Minibinder variants against an Actinomyces death-on-curing family toxin

The target was a type II toxin-antitoxin system death-on-curing family toxin from Actinomyces, or possibly one domain of it.

Target sequence: MSEDIESEDPADAIYRFALCYHEREFGSRYAIIGDDKLRSACGRPFHTFGGEVLFPTLAGRAAALLDAINQAHAFTDGNKRTAWMCLVYFLARSGYSIRADDAEAEALVLAVVKGDVELDFVSSWIAARLSVRRSQ

Starting binder sequence: MIRILYRSADFIDYEAEIRLEYDGRLYRVLVEGRLILQTDNEFQIKTELFVEAFELAEAEVRRQ

The predicted pose of the binder on its target:
């Protein structure tokens, strides 16, 4: 067991969160049909090309994550809700909260799944709803 | 006095480190007595409680 490879990798942290949330929310009916795809999706925010980060802004990385998990289809059910929760988790670990009501969050995720929106739109939508988490 | 308004007992049984308070206008999430989130957005509270519960559980596992 390689305990050291799990501790500091942000992609692995998101991956573990996704599995934990999905199992607890949807129970033993959980089926990983795309484990490699889930791992890849959780790494998407941190990809580089030509030595440059592909998503230089927090909102852009968050948008990429939401899209990647939804497109991965890693679970038999609950992919959309899991993707939203991973977005919330990613932002929280970066020091941010996202303010959205249930209906608008659902509408955004559905639009992403259907391919009805561009990634830049998703990034702008997220950016408009961010707030800094306080610890005072 | 503010009562705990969100029930996520089905997720994590770790009671002493997360407190949800509501004063009739704003929700407050406190972790070990420190205010980390204050909002009037109920949906945000539901999602943030699970995130905090997960982080506390992960920290406990690492401590062992």
């Amino acid at each position: 067991m390689s305990e050291d490879i799990e501790s500091e990798d942000p992609a692995d942290a998101i991956y573990r969160f996704a599995l934990c949330y999905h199992e607890r929310e949807f129970g033993s009916r959980y089926a990983i049909i795309g484990d490699d795809k889930l791992r890849s999706a959780c790494g998407r925010p941190f990809h580089t090309f030509g030595g440059e980060v592909l998503f230089p802004t927090l909102a852009g990385r968050a948008a990429a994550l939401l899209d990647a998990i939804n497109q991965a289809h890693a679970f038999t059910d609950g992919n959309k809700r899991t993707a939203w929760m991973c977005l919330v988790y990613f932002l929280a670990r970066s020091g941010y909260s996202i303010r959205a009501d249930d209906a608008e969050a659902e509408a955004l995720v559905l639009a992403v799944v259907k391919g009805d929106v561009e990634l830049d739109f998703v990034s702008s939508w997220i950016a408009a709803r961010l707030s800094v988490r306080r610890s005072q | 006095m503010i009562r705990i308004l969100y029930r996520s007992a089905d997720f994590i049984d770790y009671e002493a480190e997360i407190r949800l308070e509501y004063d009739g206008r704003l929700y407050r999430v406190l972790v070990e007595g420190r205010l980390i989130l204050q909002t009037d957005n109920e949906f945000q509270i539901k999602t943030e409680l699970f995130v905090e519960a997960f982080e506390l559980a992960e920290a406990e596992v690492r401590r062992q």

All structures and effects described here were computed by a structure prediction model, not measured, and real binding may differ.

The first variant, E48Q in the binder's helix, improved predicted binding. Glu48 had formed a salt bridge with target Arg133, whereas Gln48 only grazed Ala92, Ser97 and Arg133. Meanwhile, binder Ile36 came to rest against Arg133. Giving up the charge may have let that arginine settle against the binder's strand, although the contacts did not establish this. The E48Q variant became the incumbent.

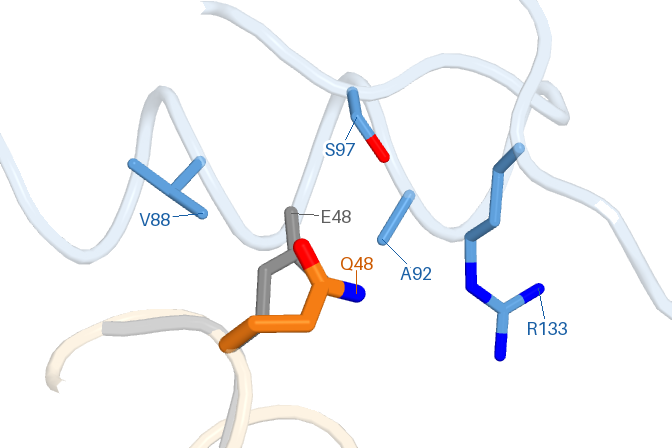
E48Q with target Val88, Ala92, Ser97 and Arg133, showing the old side chain in gray, the new one in orange and target residues in blue. Throughout, dashed lines are the polar contacts of just the one model drawn; the text follows the consensus of the predictions, so the two can differ.

E42N, also in the helix, was disfavored by the calculation and was dropped. Neither Glu42 nor Asn42 made steady contact with the target, but binder Ile36 lost its contact with target Arg133. Any effect was presumably indirect, perhaps through the removal of a negative charge that suited the start of the helix.

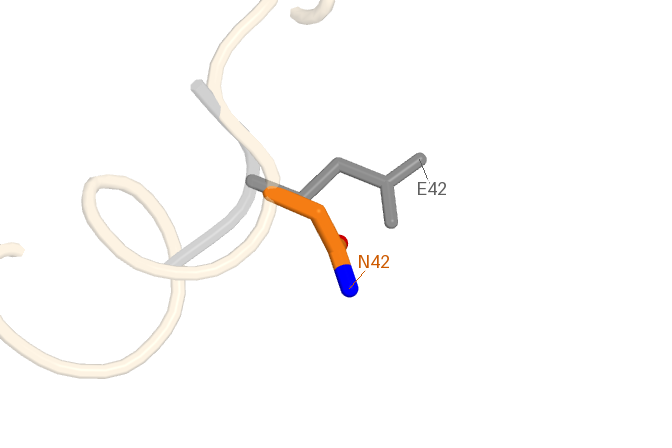
E42N, with no target residue close enough to be drawn.

With E52S, predicted binding was essentially unchanged. The helical Glu52 had formed a salt bridge with target Arg133, which the short serine hardly reached, and binder Glu55 stopped leaning on target Tyr89. This bridge seemed dispensable, as exposed ion pairs competing with water often are. The incumbent kept Glu52.

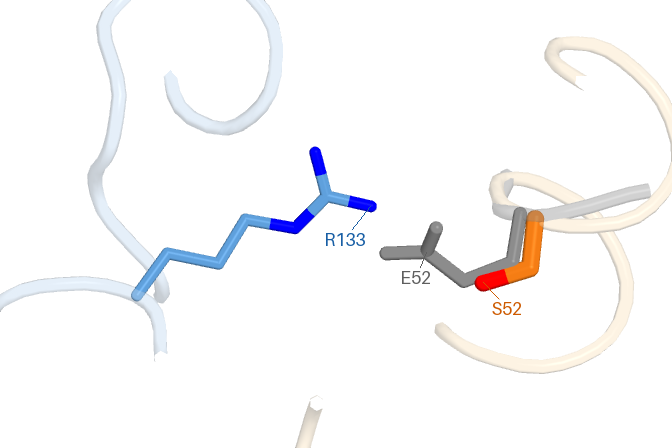
E52S with target Arg133.

F54K and R62K, made together in the helix, were predicted to impair binding severely. Phe54 had lain against target Arg16, Phe17, Cys20 and Tyr89, and Arg62 had paired with target Glu8. The variant could not be placed reliably on the target. Putting a charge on a largely nonpolar patch beside an arginine seemed more damaging than exchanging one basic residue for another, but the mutations were not separated. Neither was kept.

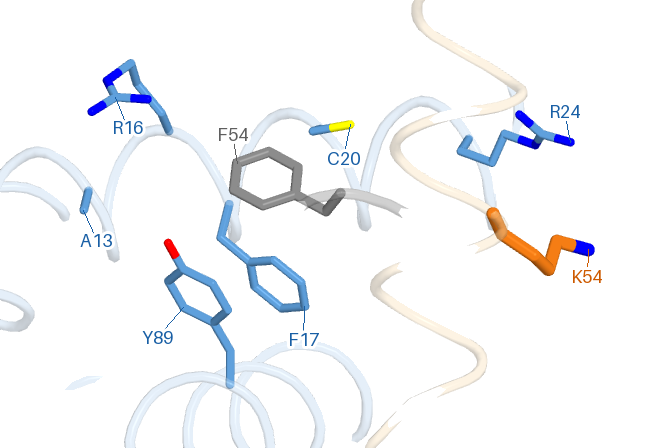
F54K laid onto the earlier design's pose, with target Ala13, Arg16, Phe17, Cys20, Arg24 and Tyr89.

The calculation was about indifferent to T47E. Thr47, in the helix, had rested on target Met85 and Val88. Glutamate preserved those contacts, probably through its methylene groups, and added a hydrogen bond to target Trp84. Elsewhere, binder Gln48 gained a hydrogen bond to target Arg133 while binder Ile36 lost touch with it. The added polar contacts brought no net benefit, and Thr47 stayed.

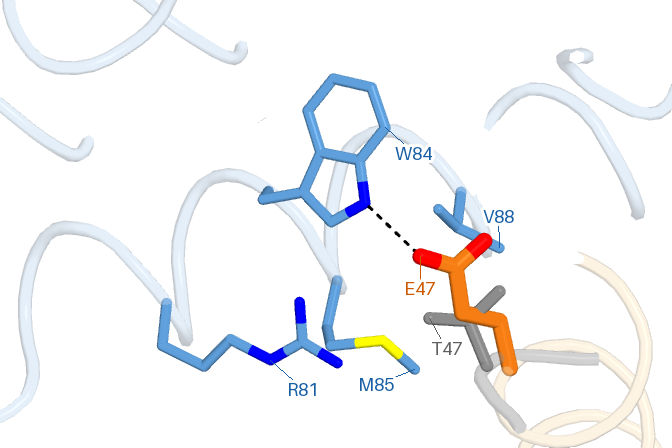
T47E with target Arg81, Trp84, Met85 and Val88.

F43V weakened the modelled interaction. Near the start of the binder's helix, Phe43 had fitted against target Trp84, Asp101, Asp102 and Ala105. With valine, the position of the binder became uncertain. A small branched side chain probably could not fill the space the ring had occupied, and it is also less suited to a helix. The incumbent was retained.

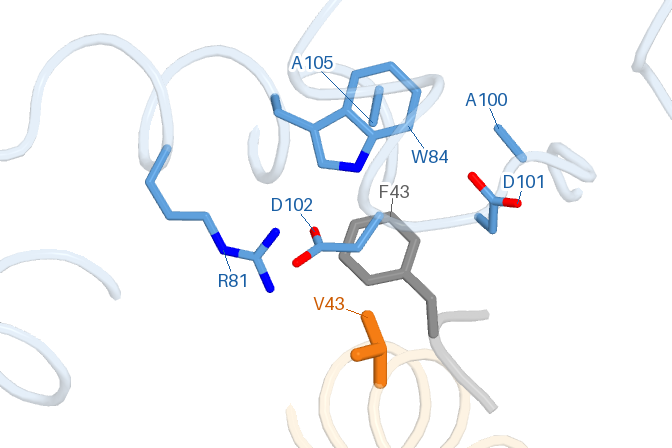
F43V with target Arg81, Trp84, Ala100, Asp101, Asp102 and Ala105.

L35W, in the binder's third strand, was expected to hurt binding and was not adopted. Both leucine and tryptophan lay against target Arg134, so the larger ring found no new partner. The contacts did not explain the decline.

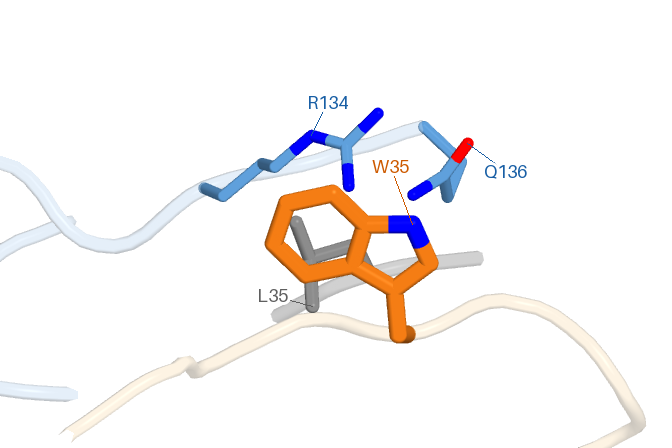
L35W with target Arg134 and Gln136.

Under F54N, predicted binding fell sharply. The binder lost the ring that had covered target Arg16, Phe17, Cys20 and Tyr89, and no dependable binding arrangement emerged. Because this mutation stood alone, it showed that a change at position 54 was enough to disrupt the modelled complex. The small polar amide, like lysine before it, was probably a poor substitute for a broad aromatic face. Phe54 remained.

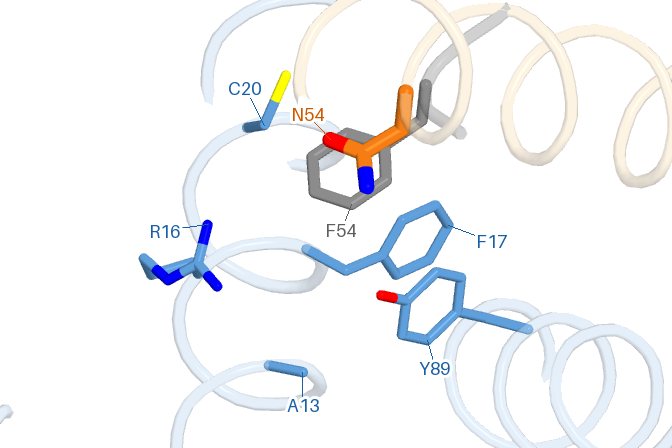
F54N with target Ala13, Arg16, Phe17, Cys20 and Tyr89.

D40L, in the loop leading into the binder's helix, reduced predicted binding. Asp40 had formed a salt bridge with target Arg99, which leucine cannot do, and the model was no longer sure where the binder sat. Loss of the charge pair or a change in loop shape could have been responsible. The mutation was discarded.

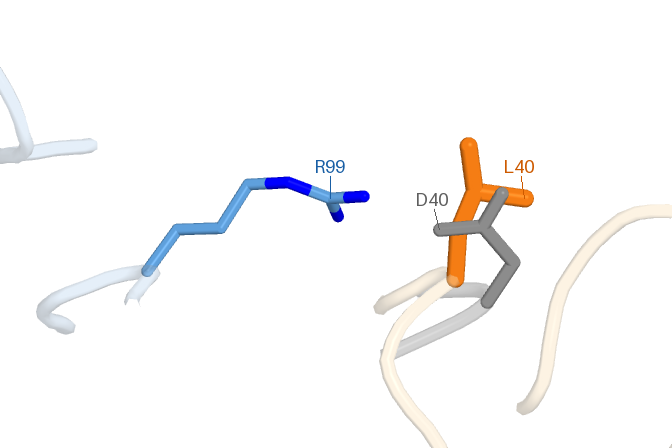
D40L laid onto the earlier design's pose, with target Arg99.

N41K, in the same loop, was strongly disfavored by the calculation. Asn41 had leaned on target Arg99 and made a hydrogen bond to the backbone of Ala100. The lysine variant had no well-defined placement. A long, charged side chain probably could not reproduce the close approach of the compact amide, and repulsion from Arg99 may have added to the cost. Asn41 was retained.

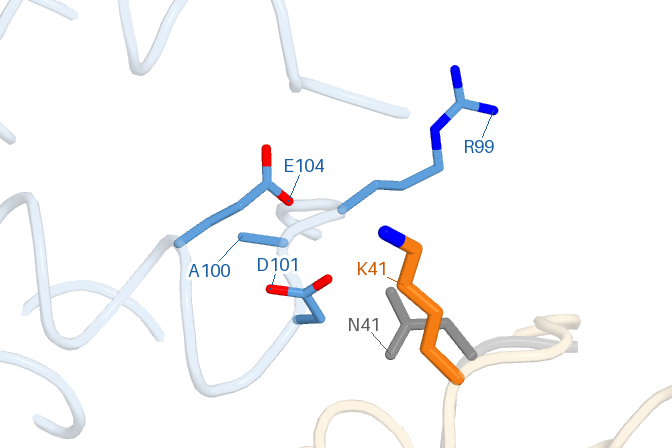
N41K with target Arg99, Ala100, Asp101 and Glu104.

E58Y left the modelled interaction about as strong as before. The helical Glu58 had formed a salt bridge with target Arg16 but also sat near the like charge of Glu8. Tyrosine instead lay against target Ala13 and Arg16 and made a hydrogen bond to Asp12, while binder Glu55 gained a salt bridge with target Arg93. The new contacts apparently just offset the lost bridge, and the incumbent stood.

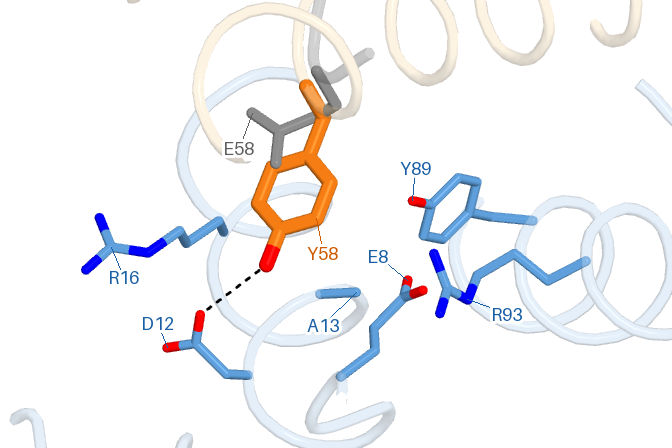
E58Y with target Glu8, Asp12, Ala13, Arg16, Tyr89 and Arg93.

E55Y was predicted to impair binding. In the incumbent's helix, Glu55 touched target Tyr89 and formed a salt bridge with Arg133. Tyrosine exchanged these for contact with target Arg93. Binder Glu58 gained a hydrogen bond to target Tyr89, but binder Ile36 lost its contact with Arg133. A long acidic side chain seemed better suited than a ring to this arginine-flanked site, and Glu55 was kept.

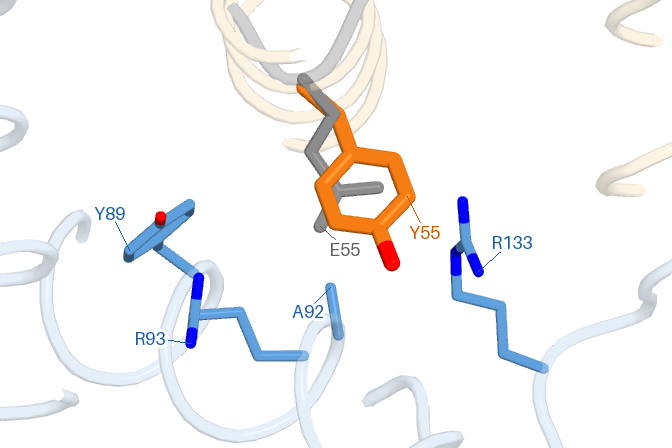
E55Y with target Tyr89, Ala92, Arg93 and Arg133.

With N41E, the modelled interaction got weaker. The binder again could not be positioned with confidence, although an acid might have been expected to suit target Arg99. Since both charges had fared poorly here, the position probably depended on the size and hydrogen bonding of asparagine, whose amide could donate to the backbone of target Ala100. The incumbent was unchanged.

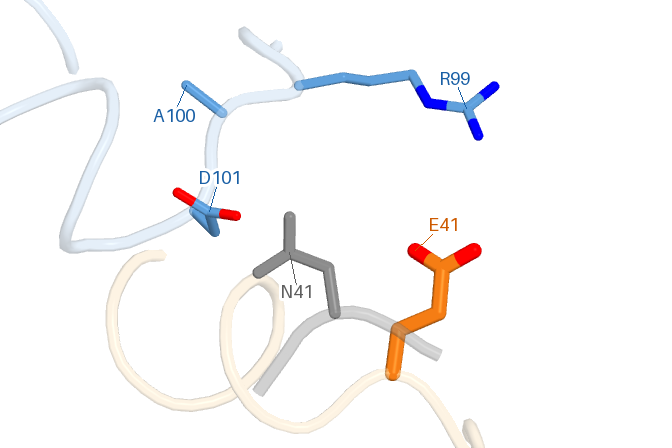
N41E with target Arg99, Ala100 and Asp101.

E58L lowered predicted binding and was set aside. Leucine removed the like-charge pairing with target Glu8, but it also gave up the salt bridge with Arg16 and only brushed that residue. Unlike tyrosine, it supplied nothing in exchange, which suggested that this part of the helix needed a side chain capable of polar contacts.

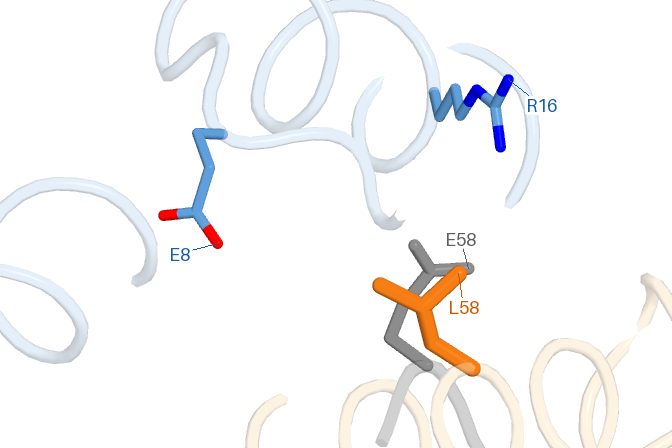
E58L with target Glu8 and Arg16.

Y14F, in the binder's second strand, was favored by the calculation. Neither ring made steady contact with the target, and the only change noted at the interface was that binder Glu58 no longer sat close to target Glu8. Removing the hydroxyl may have adjusted the binder's own packing, but the contacts gave no clear cause. Y14F joined E48Q in the incumbent.

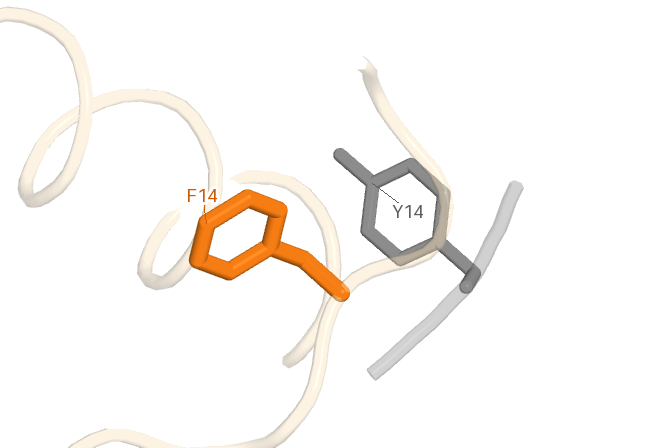
Y14F, with no target residue near enough to be shown.

For F50Q, predicted binding was greatly reduced. From the middle of the helix, Phe50 had nestled among target Phe17, Cys20, Tyr21, Arg24 and Met85. With glutamine, the model found no convincing arrangement of the complex. A flexible polar side chain probably could not replace a ring in these aromatic and sulfur-containing surroundings. The mutation was not kept.

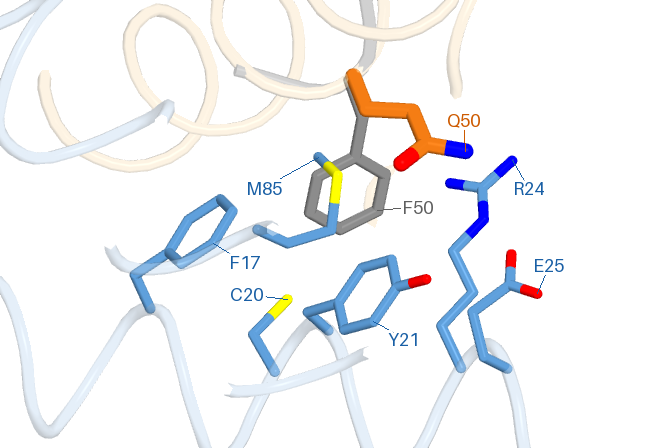
F50Q with target Phe17, Cys20, Tyr21, Arg24, Glu25 and Met85.

L35V in the third strand and E55D in the helix together made the modelled interaction much weaker. Position 35 traded a glancing contact with target Arg134 for one with Gln136. Glu55, which in this incumbent both rested on target Tyr89 and made a hydrogen bond to it, became an aspartate that scarcely reached the ring. Binder Gln44 also lost its contact with target Ile98 and its hydrogen bond to Ser131, and binder Thr47 left target Val88. The shorter acid may have loosened the helix's fit, but neither mutation was tested alone. Both were dropped.

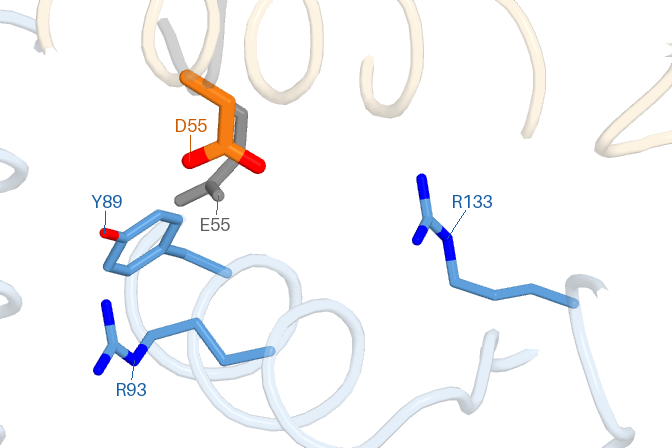
E55D with target Tyr89, Arg93 and Arg133.

F54Y was expected to help binding. Tyrosine preserved the helix's contacts with target Phe17, Cys20 and Tyr89, though not with Arg16. Binder Glu55 exchanged its hydrogen bond to target Tyr89 for a salt bridge with Arg133, binder Phe50 lost contact with target Cys20, and binder Arg62 moved away from the like charge of target Arg16. Unlike lysine and asparagine, tyrosine kept the aromatic face this patch appeared to need, and its hydroxyl may have prompted the adjustments around it. F54Y was carried forward in the new incumbent.

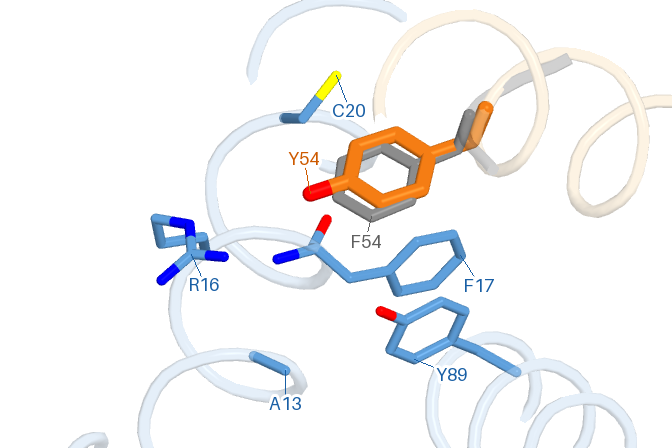
F54Y with target Ala13, Arg16, Phe17, Cys20 and Tyr89.

E32R and I36E, both in the third strand, were together predicted to improve binding. Position 32 made no steady target contact before or after. Ile36 had lain against target Arg134 and shared a backbone hydrogen bond with it, whereas Glu36 only skimmed Arg134 and Gln136. The binder shifted on the target, so that its Gln38 made hydrogen bonds to the backbone of target Val132 and Arg134, and its Arg19 formed a salt bridge with target Glu23. Binder Thr39, Asp40 and Asn41 all gave up their contacts with target Arg99. The gain probably came from this repositioning and could not be assigned to either mutation alone. Both were kept.

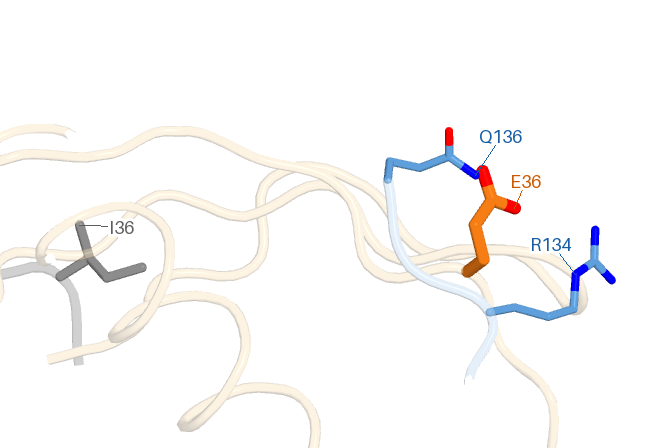
I36E, with the old binder laid onto the new pose, beside target Arg134 and Gln136.

That variant was the best overall, carrying Y14F, E32R, I36E, E48Q and F54Y. Its predicted binding was far better than that of the starting design, and its interface was modelled with confidence.

Final binder sequence: MIRILYRSADFIDFEAEIRLEYDGRLYRVLVRGRLELQTDNEFQIKTQLFVEAYELAEAEVRRQ

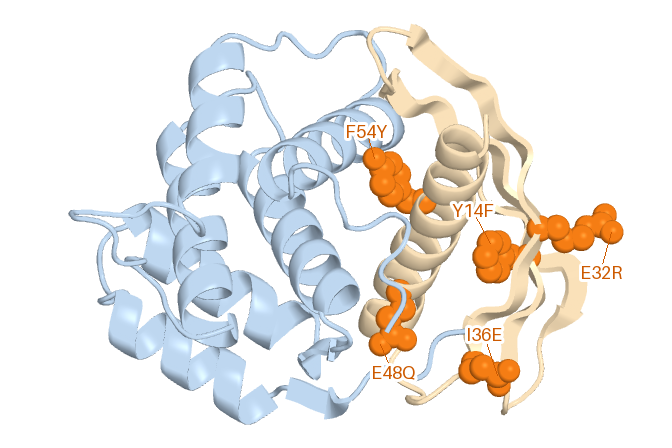
The whole final complex, with the target in pale blue, the binder in pale orange and side chains that differ from the start as orange spheres.

Above all, the predictions favored aromatic side chains along one face of the binder's helix. In the final model, Phe43 lay against target Trp84, Asp101, Asp102 and Ala105, and Phe50 against Phe17, Tyr21, Arg24 and Met85. Tyr54 covered target Phe17, Cys20 and Tyr89 and made a hydrogen bond to the backbone of Phe17. Between these rings, binder Thr47 rested on target Met85, and binder Val51 on target Phe17 and Tyr89.

Around that core, the calculations preferred polar residues of suitable reach. Binder Glu52 and Glu55 both paired with target Arg133, although serine had been tolerated at position 52 and neutral glutamine was preferred at 48. Position 58 accepted glutamate or tyrosine, with the final Glu58 hydrogen bonded to target Tyr89. Asparagine was favored at binder position 41 and ended up against target Asp101. Aspartate was preferred to leucine at 40, though this was tested only before the shift removed its salt bridge. The final arrangement also drew on binder Gln38 at the backbone of target Val132 and Arg134, binder Gln44 against target Arg99 and Ala100, and binder Arg19 paired with target Glu23.

The predictions argued against replacing the rings at binder positions 43, 50 and 54 with small or nonaromatic polar side chains, placing either charge at 41, or using leucine at 58. They also disfavored bulky rings at 35 and 55, asparagine at 42, and shortening the side chains at 35 and 55 together.